Nanobody design against a Paenibacillus acyl carrier protein

The target is an acyl carrier protein from Paenibacillus, one of a family of small proteins that ferry growing acyl chains between enzymes.

Target sequence: MNQNNLSQDINIIRELISSLSEPSRSIDSITTELAIENDLGIDSLQFIRFILEAEERLNRNIFNVENIAEIVTVGDIFELIQK

The site combines hydrophobic helical residues (L45, I48, I51, L52, V65, I68) with charged and polar ones (D43, S44, R49, E55, E56) and a loop that includes N59, R60, N61, F63 and N64. The binder is a nanobody of 118 residues, numbered sequentially rather than by an antibody scheme.

Starting design: QVQLVETGGGLVQPGGSLKLSCAASGSISSVLLTGWYRQAPGKQRELVATMFSNGVAFSEDSVKGRFTISRDNAKNTVYLQMNSLKPEDTAVYYCNAYEGYNGRQQYWGQGTQVTVSS

The predicted pose of the binder on its target:
């Protein structure tokens, strides 16, 4: 994946996280160290919505049972899309 | 193709119980998610409960403790046990499966009506 495509994918992920956060956050405030649940308020069902929307919008299968269990932060998601 | 067929809906009094079944005509043994959505008149379809392929399940806060999702892999069937039903649970309930892994296909049933009314 070239750098421009990765940047687009990262921005799509930030956009989805921004829209699902409780309370809502601007896209620019979505940084890698933020915890999906504890910092961003995205509960398990909202995270399932995120998985479905992310794979559809990126047109990629990214998530599986093993790697989902290890996701804690936004940075963990970015690591998955880079491989 | 996978086809999903829901059964078990009906009319029930408040406080009653129903068990919904979703039988698959094709293989769904390794899809990423199977679950139940519902749609009340004039409202958007909403996720009620879902289960990963490894059996880990989640449910909406408003149904926690009342609804239980389960699966019988030998019968290729997903269930939703609904207890302590309330009028606000009235909706058409849809079975859903999401492939994941190597595909992004979603499969939907035609729905089964659940009506909670005295």
């Amino acid at each position: 994946m070239n750098q421009n495509n990765l940047s687009q994918d990262i921005n799509i992920i930030r956009e989805l996280i921004s829209s699902l956060s409780e309370p809502s956050r601007s896209i620019d405030s979505i940084t890698t160290e933020l915890a999906i649940e504890n910092d961003l308020g995205i509960d398990s069902l909202q995270f399932i919505r995120f998985i479905l929307e992310a794979e559809e919008r990126l047109n990629r299968n990214i998530f599986n049972v093993e790697n989902i269990a290890e996701i804690v932060t936004v940075g963990d998601i970015f690591e998955l899309i880079q491989k | 193709q996978v086809q999903l067929v829901e059964t078990g809906g009906g009319l029930v009094q408040p406080g009653g119980s129903l068990k919904l079944s979703c039988a698959a005509s094709g293989s769904i043994s390794s899809v990423l998610l199977t679950g139940w959505y519902r749609q009340a008149p004039g409202k958007q379809r909403e996720l009620v409960a879902t289960m990963f392929s490894n059996g880990v399940a989640f449910s909406e806060d408003s149904v926690k403790g009342r609804f239980t999702i389960s699966r019988d892999n030998a019968k290729n069937t997903v269930y939703l046990q609904m207890n302590s039903l309330k009028p606000e649970d009235t909706a058409v309930y849809y079975c859903n499966a999401y492939e994941g892994y190597n595909g992004r296909q979603q499969y939907w049933g035609q729905g089964t009506q659940v009506t909670v009314s005295s």

All structures and outcomes here are computed, and nothing has been measured. Each trial makes one or more swaps in the parent, the best design so far, and is compared with it. Residues belong to the nanobody unless marked as the target's.

Trial 1. L32I/N54R/F58L changes CDR1 and CDR2, where L32 rests on target N64, N54 on target V65, and F58 on target S44 and I48. The combination is predicted to diminish binding sharply. The model finds no reliable pose. A smaller side chain at 58 or a charge beside the target's valine could spoil the fit, but the swaps cannot be separated.

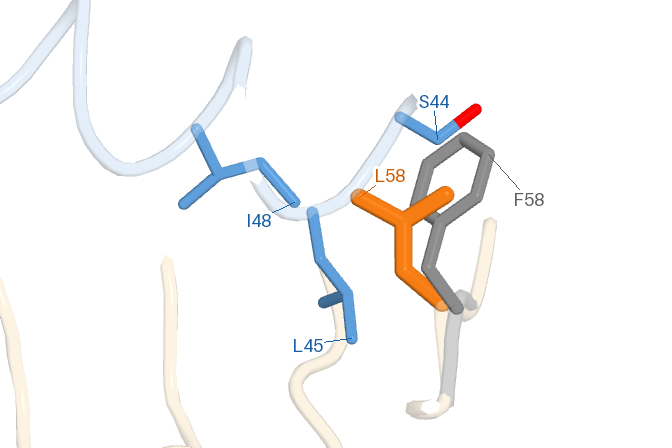
F58L, with the variant overlaid on the parent's pose near target S44, L45 and I48; the old side chain is gray, the new one orange and the target blue. In every panel, a dashed line is a polar contact in that particular model; the text follows the consensus of the predictions, so the two can differ.

Trial 2. F58Y/R104G/Q106E adds a hydroxyl to the ring at 58 and alters CDR3. R104 lies along target E55, N59 and R60 and hydrogen-bonds to target N59 and N61, while Q106 has no stable partner. Predicted binding drops steeply, and the docking becomes uncertain. Removing arginine and adding glutamate near an acidic patch is a plausible cause, though the tyrosine may contribute.

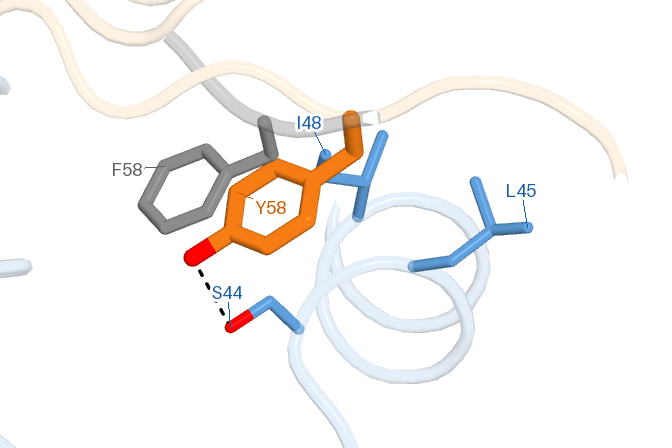
F58Y beside target S44, L45 and I48.

Trial 3. Q105R replaces a CDR3 glutamine that makes no lasting contact with the target. This swap is predicted to diminish binding greatly, leaving no dependable pose. The parent's contacts do not explain why.

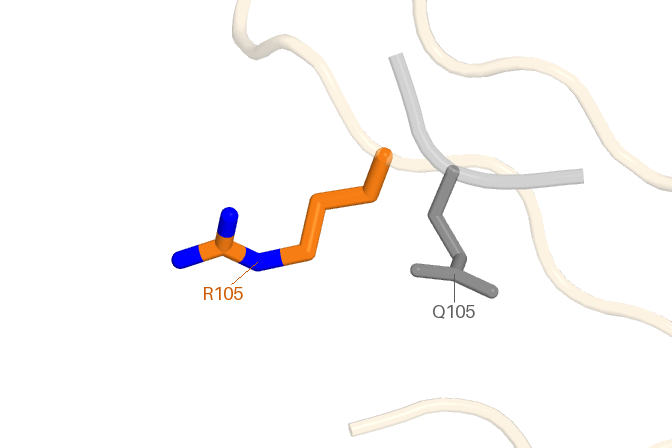
Q105R, with no target residue close enough to draw.

Trial 4. G103I puts a branched side chain on a CDR3 glycine whose backbone hydrogen-bonds to target N61. The predicted loss of binding is large, and the nanobody cannot be placed with confidence. Isoleucine may be unable to adopt the backbone shape that glycine allows here.

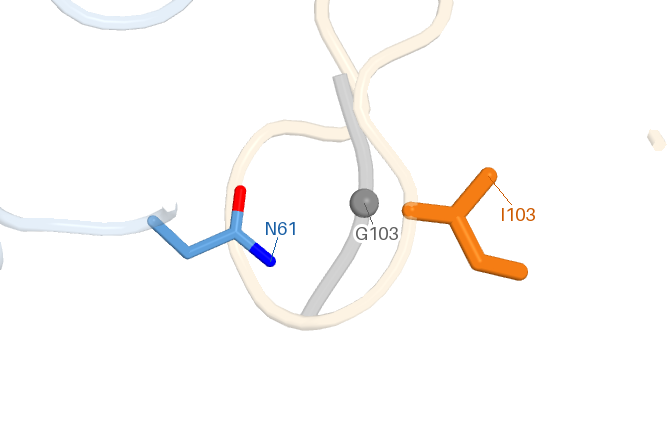
G103I next to target N61.

Trial 5. G100H/R104W brings aromatic rings into CDR3. G100 only grazes target E55 and N61, whereas R104 bonds to the target's loop. Together the swaps are predicted to diminish binding severely. No clear pose emerges, perhaps because the rings crowd this polar edge or because arginine's hydrogen bonds are missed.

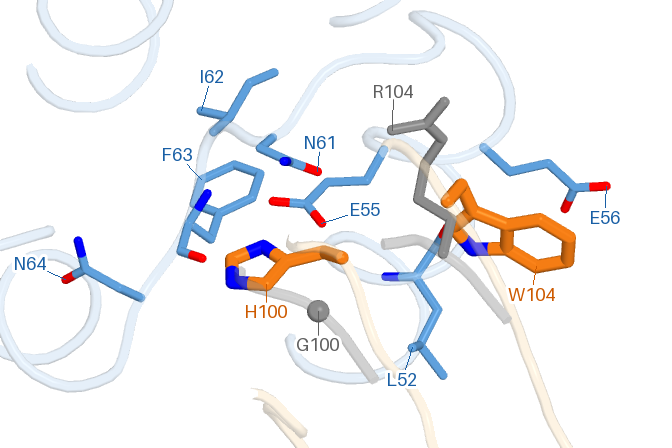
R104W and G100H near target L52, E55, E56 and the loop from N61 to N64.

Trial 6. L32F enlarges the CDR1 leucine that contacts target N64. It is predicted to boost binding, and the variant becomes the parent. F32 reaches target F63, V65 and I68 as well as N64, so the broader ring probably covers hydrophobic surface that leucine left open.

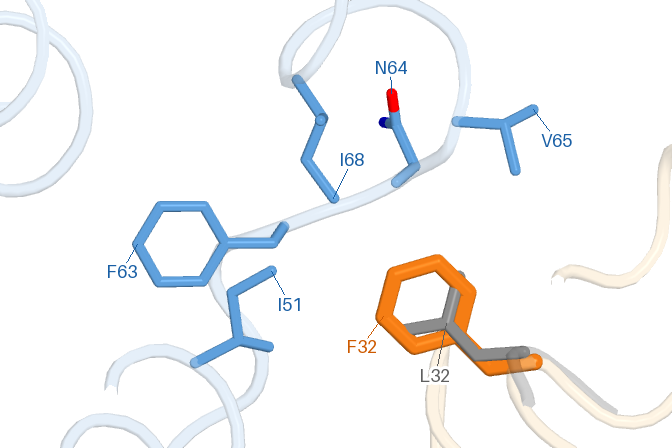
L32F among target I51, F63, N64, V65 and I68.

Trial 7. F52I/Y98L makes two aromatic residues aliphatic. F52 in CDR2 sits against target I48, V65 and I68, and Y98 in CDR3 leans on target L52 while hydrogen-bonding to target E55. Binding is predicted to fall a long way, with no settled pose. Leucine cannot supply tyrosine's hydrogen bond, but isoleucine's shape could also be responsible.

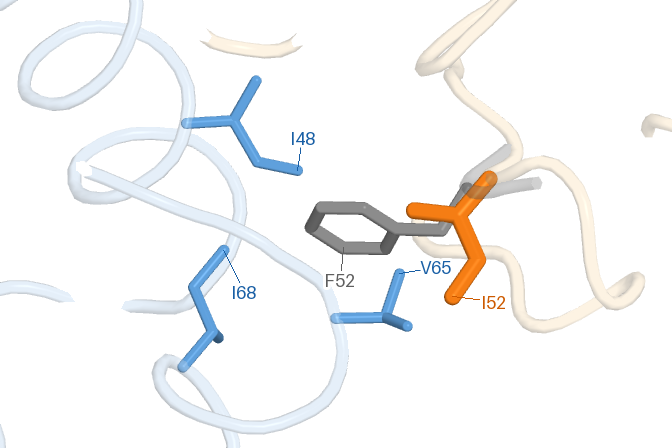
F52I, with the variant overlaid on the parent's pose, near target I48, V65 and I68.

Trial 8. G100A adds a methyl group where glycine just brushes target N61. The model predicts greatly diminished binding and offers no trustworthy pose. So faint a contact hardly accounts for this; the loop's conformation may be sensitive at this position.

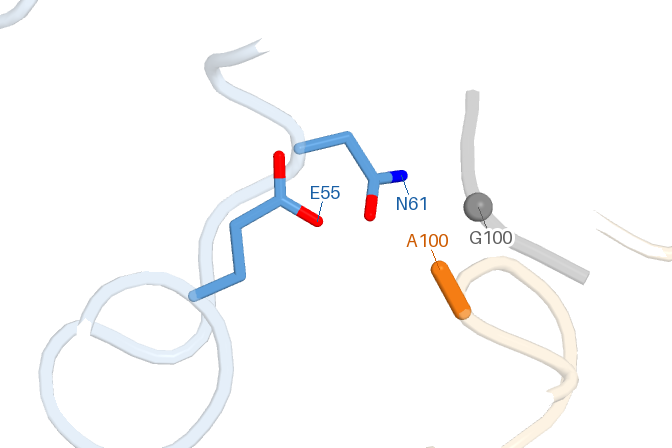
G100A near target E55 and N61.

Trial 9. G100N places an amide at the same glycine, beside target N61. Predicted binding is essentially unchanged, and the parent stays. N100 hydrogen-bonds to target E55 and the backbone of target F63, and its own backbone bonds to target N61. Meanwhile Y101 leaves target N64, G103 loses its bond to target N61, and R104 loses one to the backbone of target N59. The gains seem to offset the losses. Asparagine tolerates glycine-like backbone angles better than alanine does, which may also help.

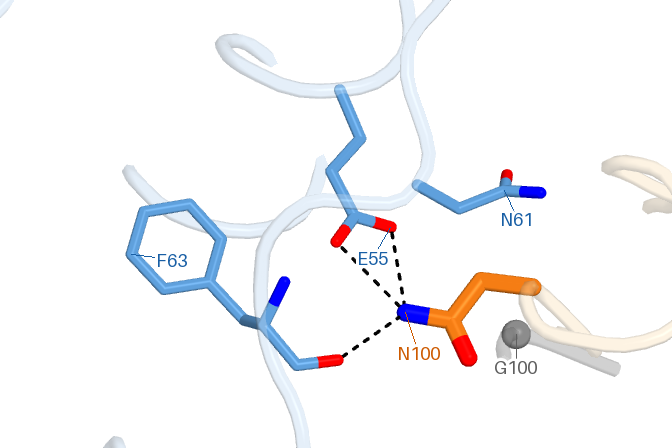
G100N with target E55, N61 and F63.

Trial 10. Y101E/Q105R/Q106H changes CDR3, where Y101 touches target N64 and neither glutamine has a steady partner. The set is predicted to boost binding, so all three swaps enter the parent. E101 stays against target N64, H106 skims target L52, and R105 makes no stable contact. These contacts leave the gain unexplained. Q105R alone was very costly in trial 3, so its effect appears to depend on its surroundings.

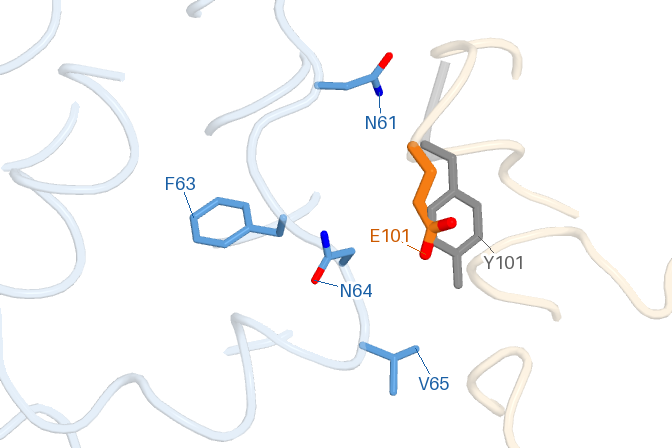
Y101E near target N61, F63, N64 and V65.

Trial 11. Y98G removes the side chain that spans target L52 and E55. This is predicted to diminish binding drastically, and a well-defined pose is lost. As a lone swap, it suggests that the tyrosine matters, probably by pairing a ring for the leucine with a hydroxyl for the glutamate.

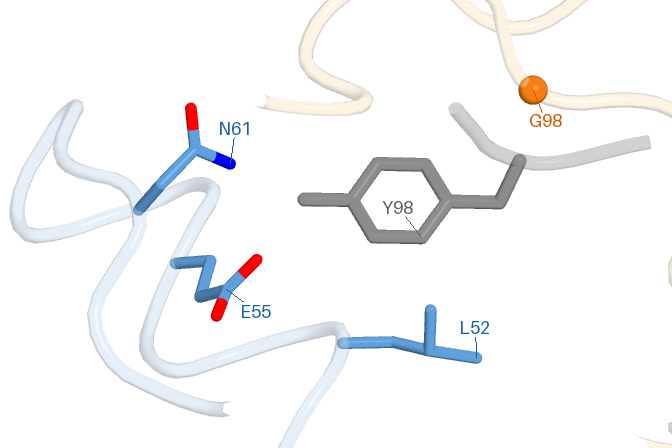
Y98G, with the variant overlaid on the parent's pose, near target L52, E55 and N61.

Trial 12. F32W/F52L/G100N alters all three CDRs. F32 covers target F63, N64, V65 and I68, F52 meets target I48, V65 and I68, and G100 lightly touches target E55 and N61. The predicted effect is about neutral, and the parent is retained. W32 gains target I51 but gives up I68, the only target residue that nanobody L52 still contacts. N100 bonds as in trial 9, again at the expense of contacts from 101, 103 and 104. F58 picks up target L45, and R104 bonds to the backbone of target E55. The interface seems rearranged without net benefit.

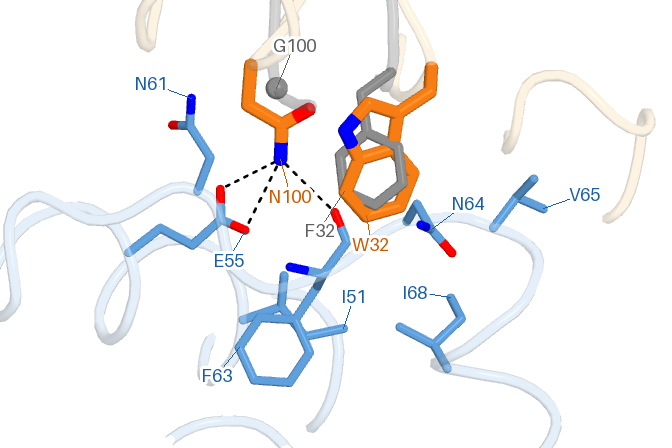
F32W and G100N with target I51, E55, N61, F63, N64, V65 and I68.

Trial 13. F52L/E99R shrinks the ring lying on target I48, V65 and I68 and reverses the charge of a CDR3 residue with no steady contact. The pair is predicted to boost binding, and both swaps are carried forward. Nanobody L52 keeps target V65 and I68. R99 forms a salt bridge with target E55, rests against target N61 and hydrogen-bonds to the backbone of target F63, while G103 and R104 each lose a hydrogen bond to the target's loop. Better charge pairing is the likely explanation, although E99R is not tested alone.

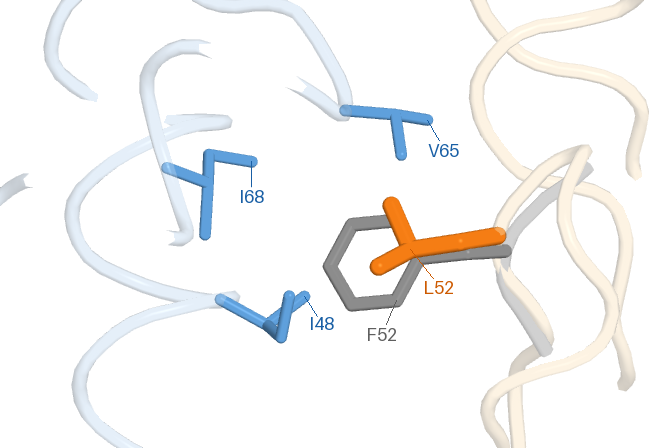
F52L beside target I48, V65 and I68.

Trial 14. R105Y replaces an arginine that, in this parent, lies against target E55 and E56, with a salt bridge to E55 and a hydrogen bond to target N61. The prediction shows little change in binding, and the parent stands. Y105 has no persistent contact, so the arginine's interactions look dispensable, possibly because R99 already pairs with target E55.

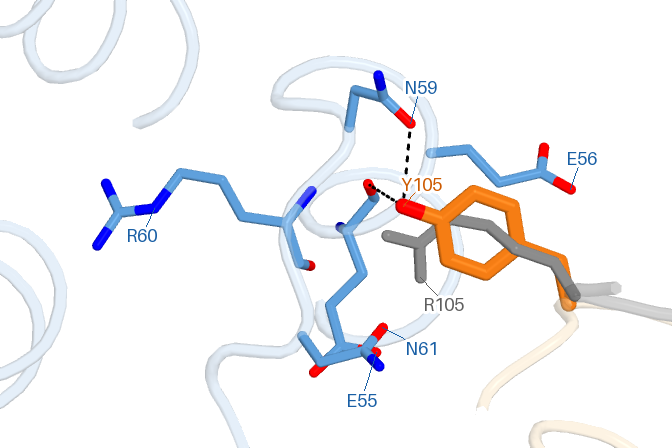
R105Y near target E55, E56, N59, R60 and N61.

Trial 15. S59W substitutes a bulky ring for a CDR2 serine that scarcely reaches target L45. Binding is predicted to stay much the same, and the swap is not kept. W59 makes equally marginal contact, suggesting that its bulk lies outside the interface.

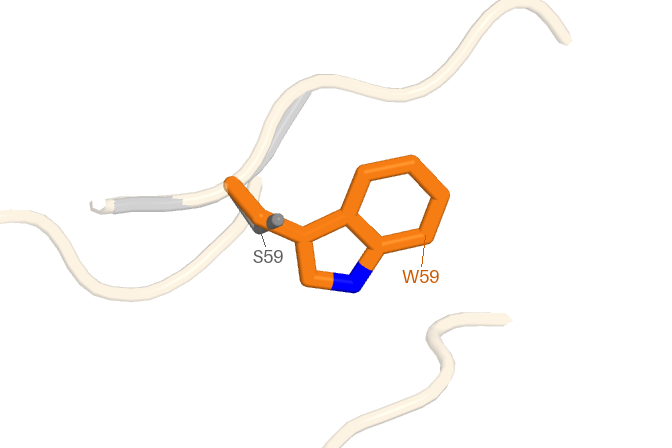
S59W, with no target residue near enough to show.

Trial 16. F32L restores the original leucine in place of the ring now touching target F63, N64 and V65. Predicted binding holds roughly level, and the parent keeps F32. L32 contacts only target N64. The ring that helped in trial 6 seems to matter less here, perhaps because the revised CDR3 carries more of the interface.

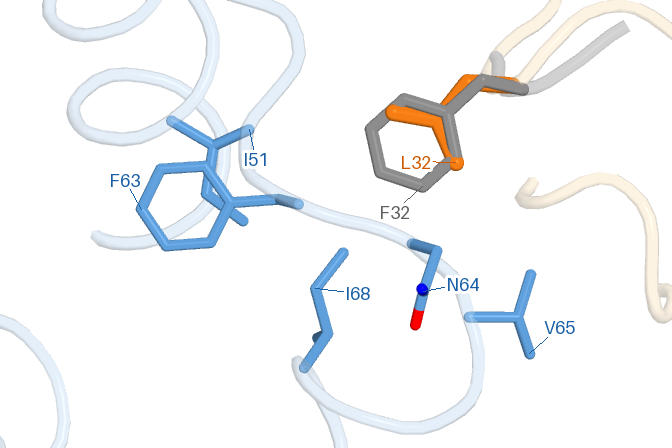
F32L among target I51, F63, N64, V65 and I68.

Trial 17. F32M/Y98E/R105Y replaces the ring on target F63, N64 and V65, the tyrosine on target L52 and E55, and the arginine on target E55 and E56. These swaps are predicted to diminish binding heavily. The nanobody docks differently, with M32 on target L52, E98 in a salt bridge with target R49, and Y105 without a stable partner. Repulsion between E98 and target E55 may drive the shift, though no swap is isolated here.

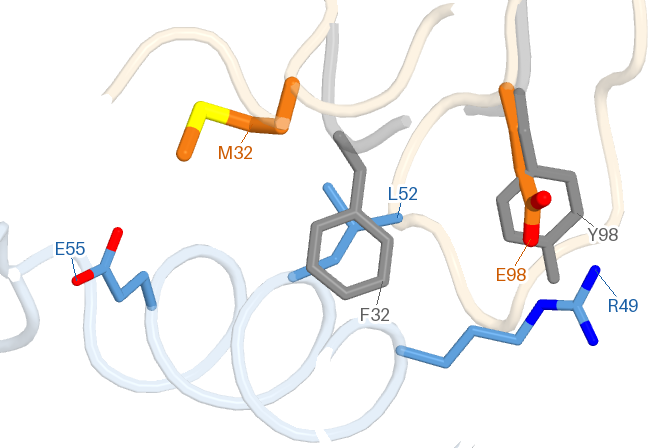
F32M and Y98E near target R49, L52 and E55, with the parent overlaid on the variant's pose.

The best design is the one from trial 13, carrying L32F/F52L/E99R/Y101E/Q105R/Q106H. It is predicted to bind far better than the starting design, with a confidently modelled interface.

Final design: QVQLVETGGGLVQPGGSLKLSCAASGSISSVFLTGWYRQAPGKQRELVATMLSNGVAFSEDSVKGRFTISRDNAKNTVYLQMNSLKPEDTAVYYCNAYRGENGRRHYWGQGTQVTVSS

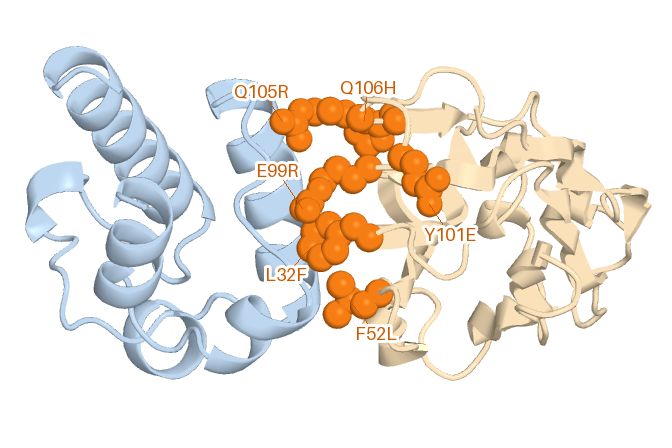
The final complex, with the target pale blue, the nanobody pale orange and side chains that differ from the start as orange spheres.

Against this target, the predictions favor hydrophobic cover for the helices and hydrogen-bond donors and positive charge around target E55. In the final model, L47, F58 and L33 cover target L45, I48 and L52, and E60 pairs with target R49, though none is tested individually. Position 32 suits phenylalanine against target F63 and V65, with leucine sufficient in the final background. Position 52 accepts leucine or phenylalanine against target V65 and I68.

In CDR3, the predictions favor tyrosine at 98, spanning target L52 and E55, since every variant replacing it fares much worse. Arginine at 99 is part of an improved design and links target E55 to the neighboring loop, while arginine at 105 is replaceable. Position 100 takes glycine or asparagine. The predictions argue against alanine there, isoleucine at 103, and removing or acidifying the side chain at 98. Extra bulk at 59 brings no predicted benefit.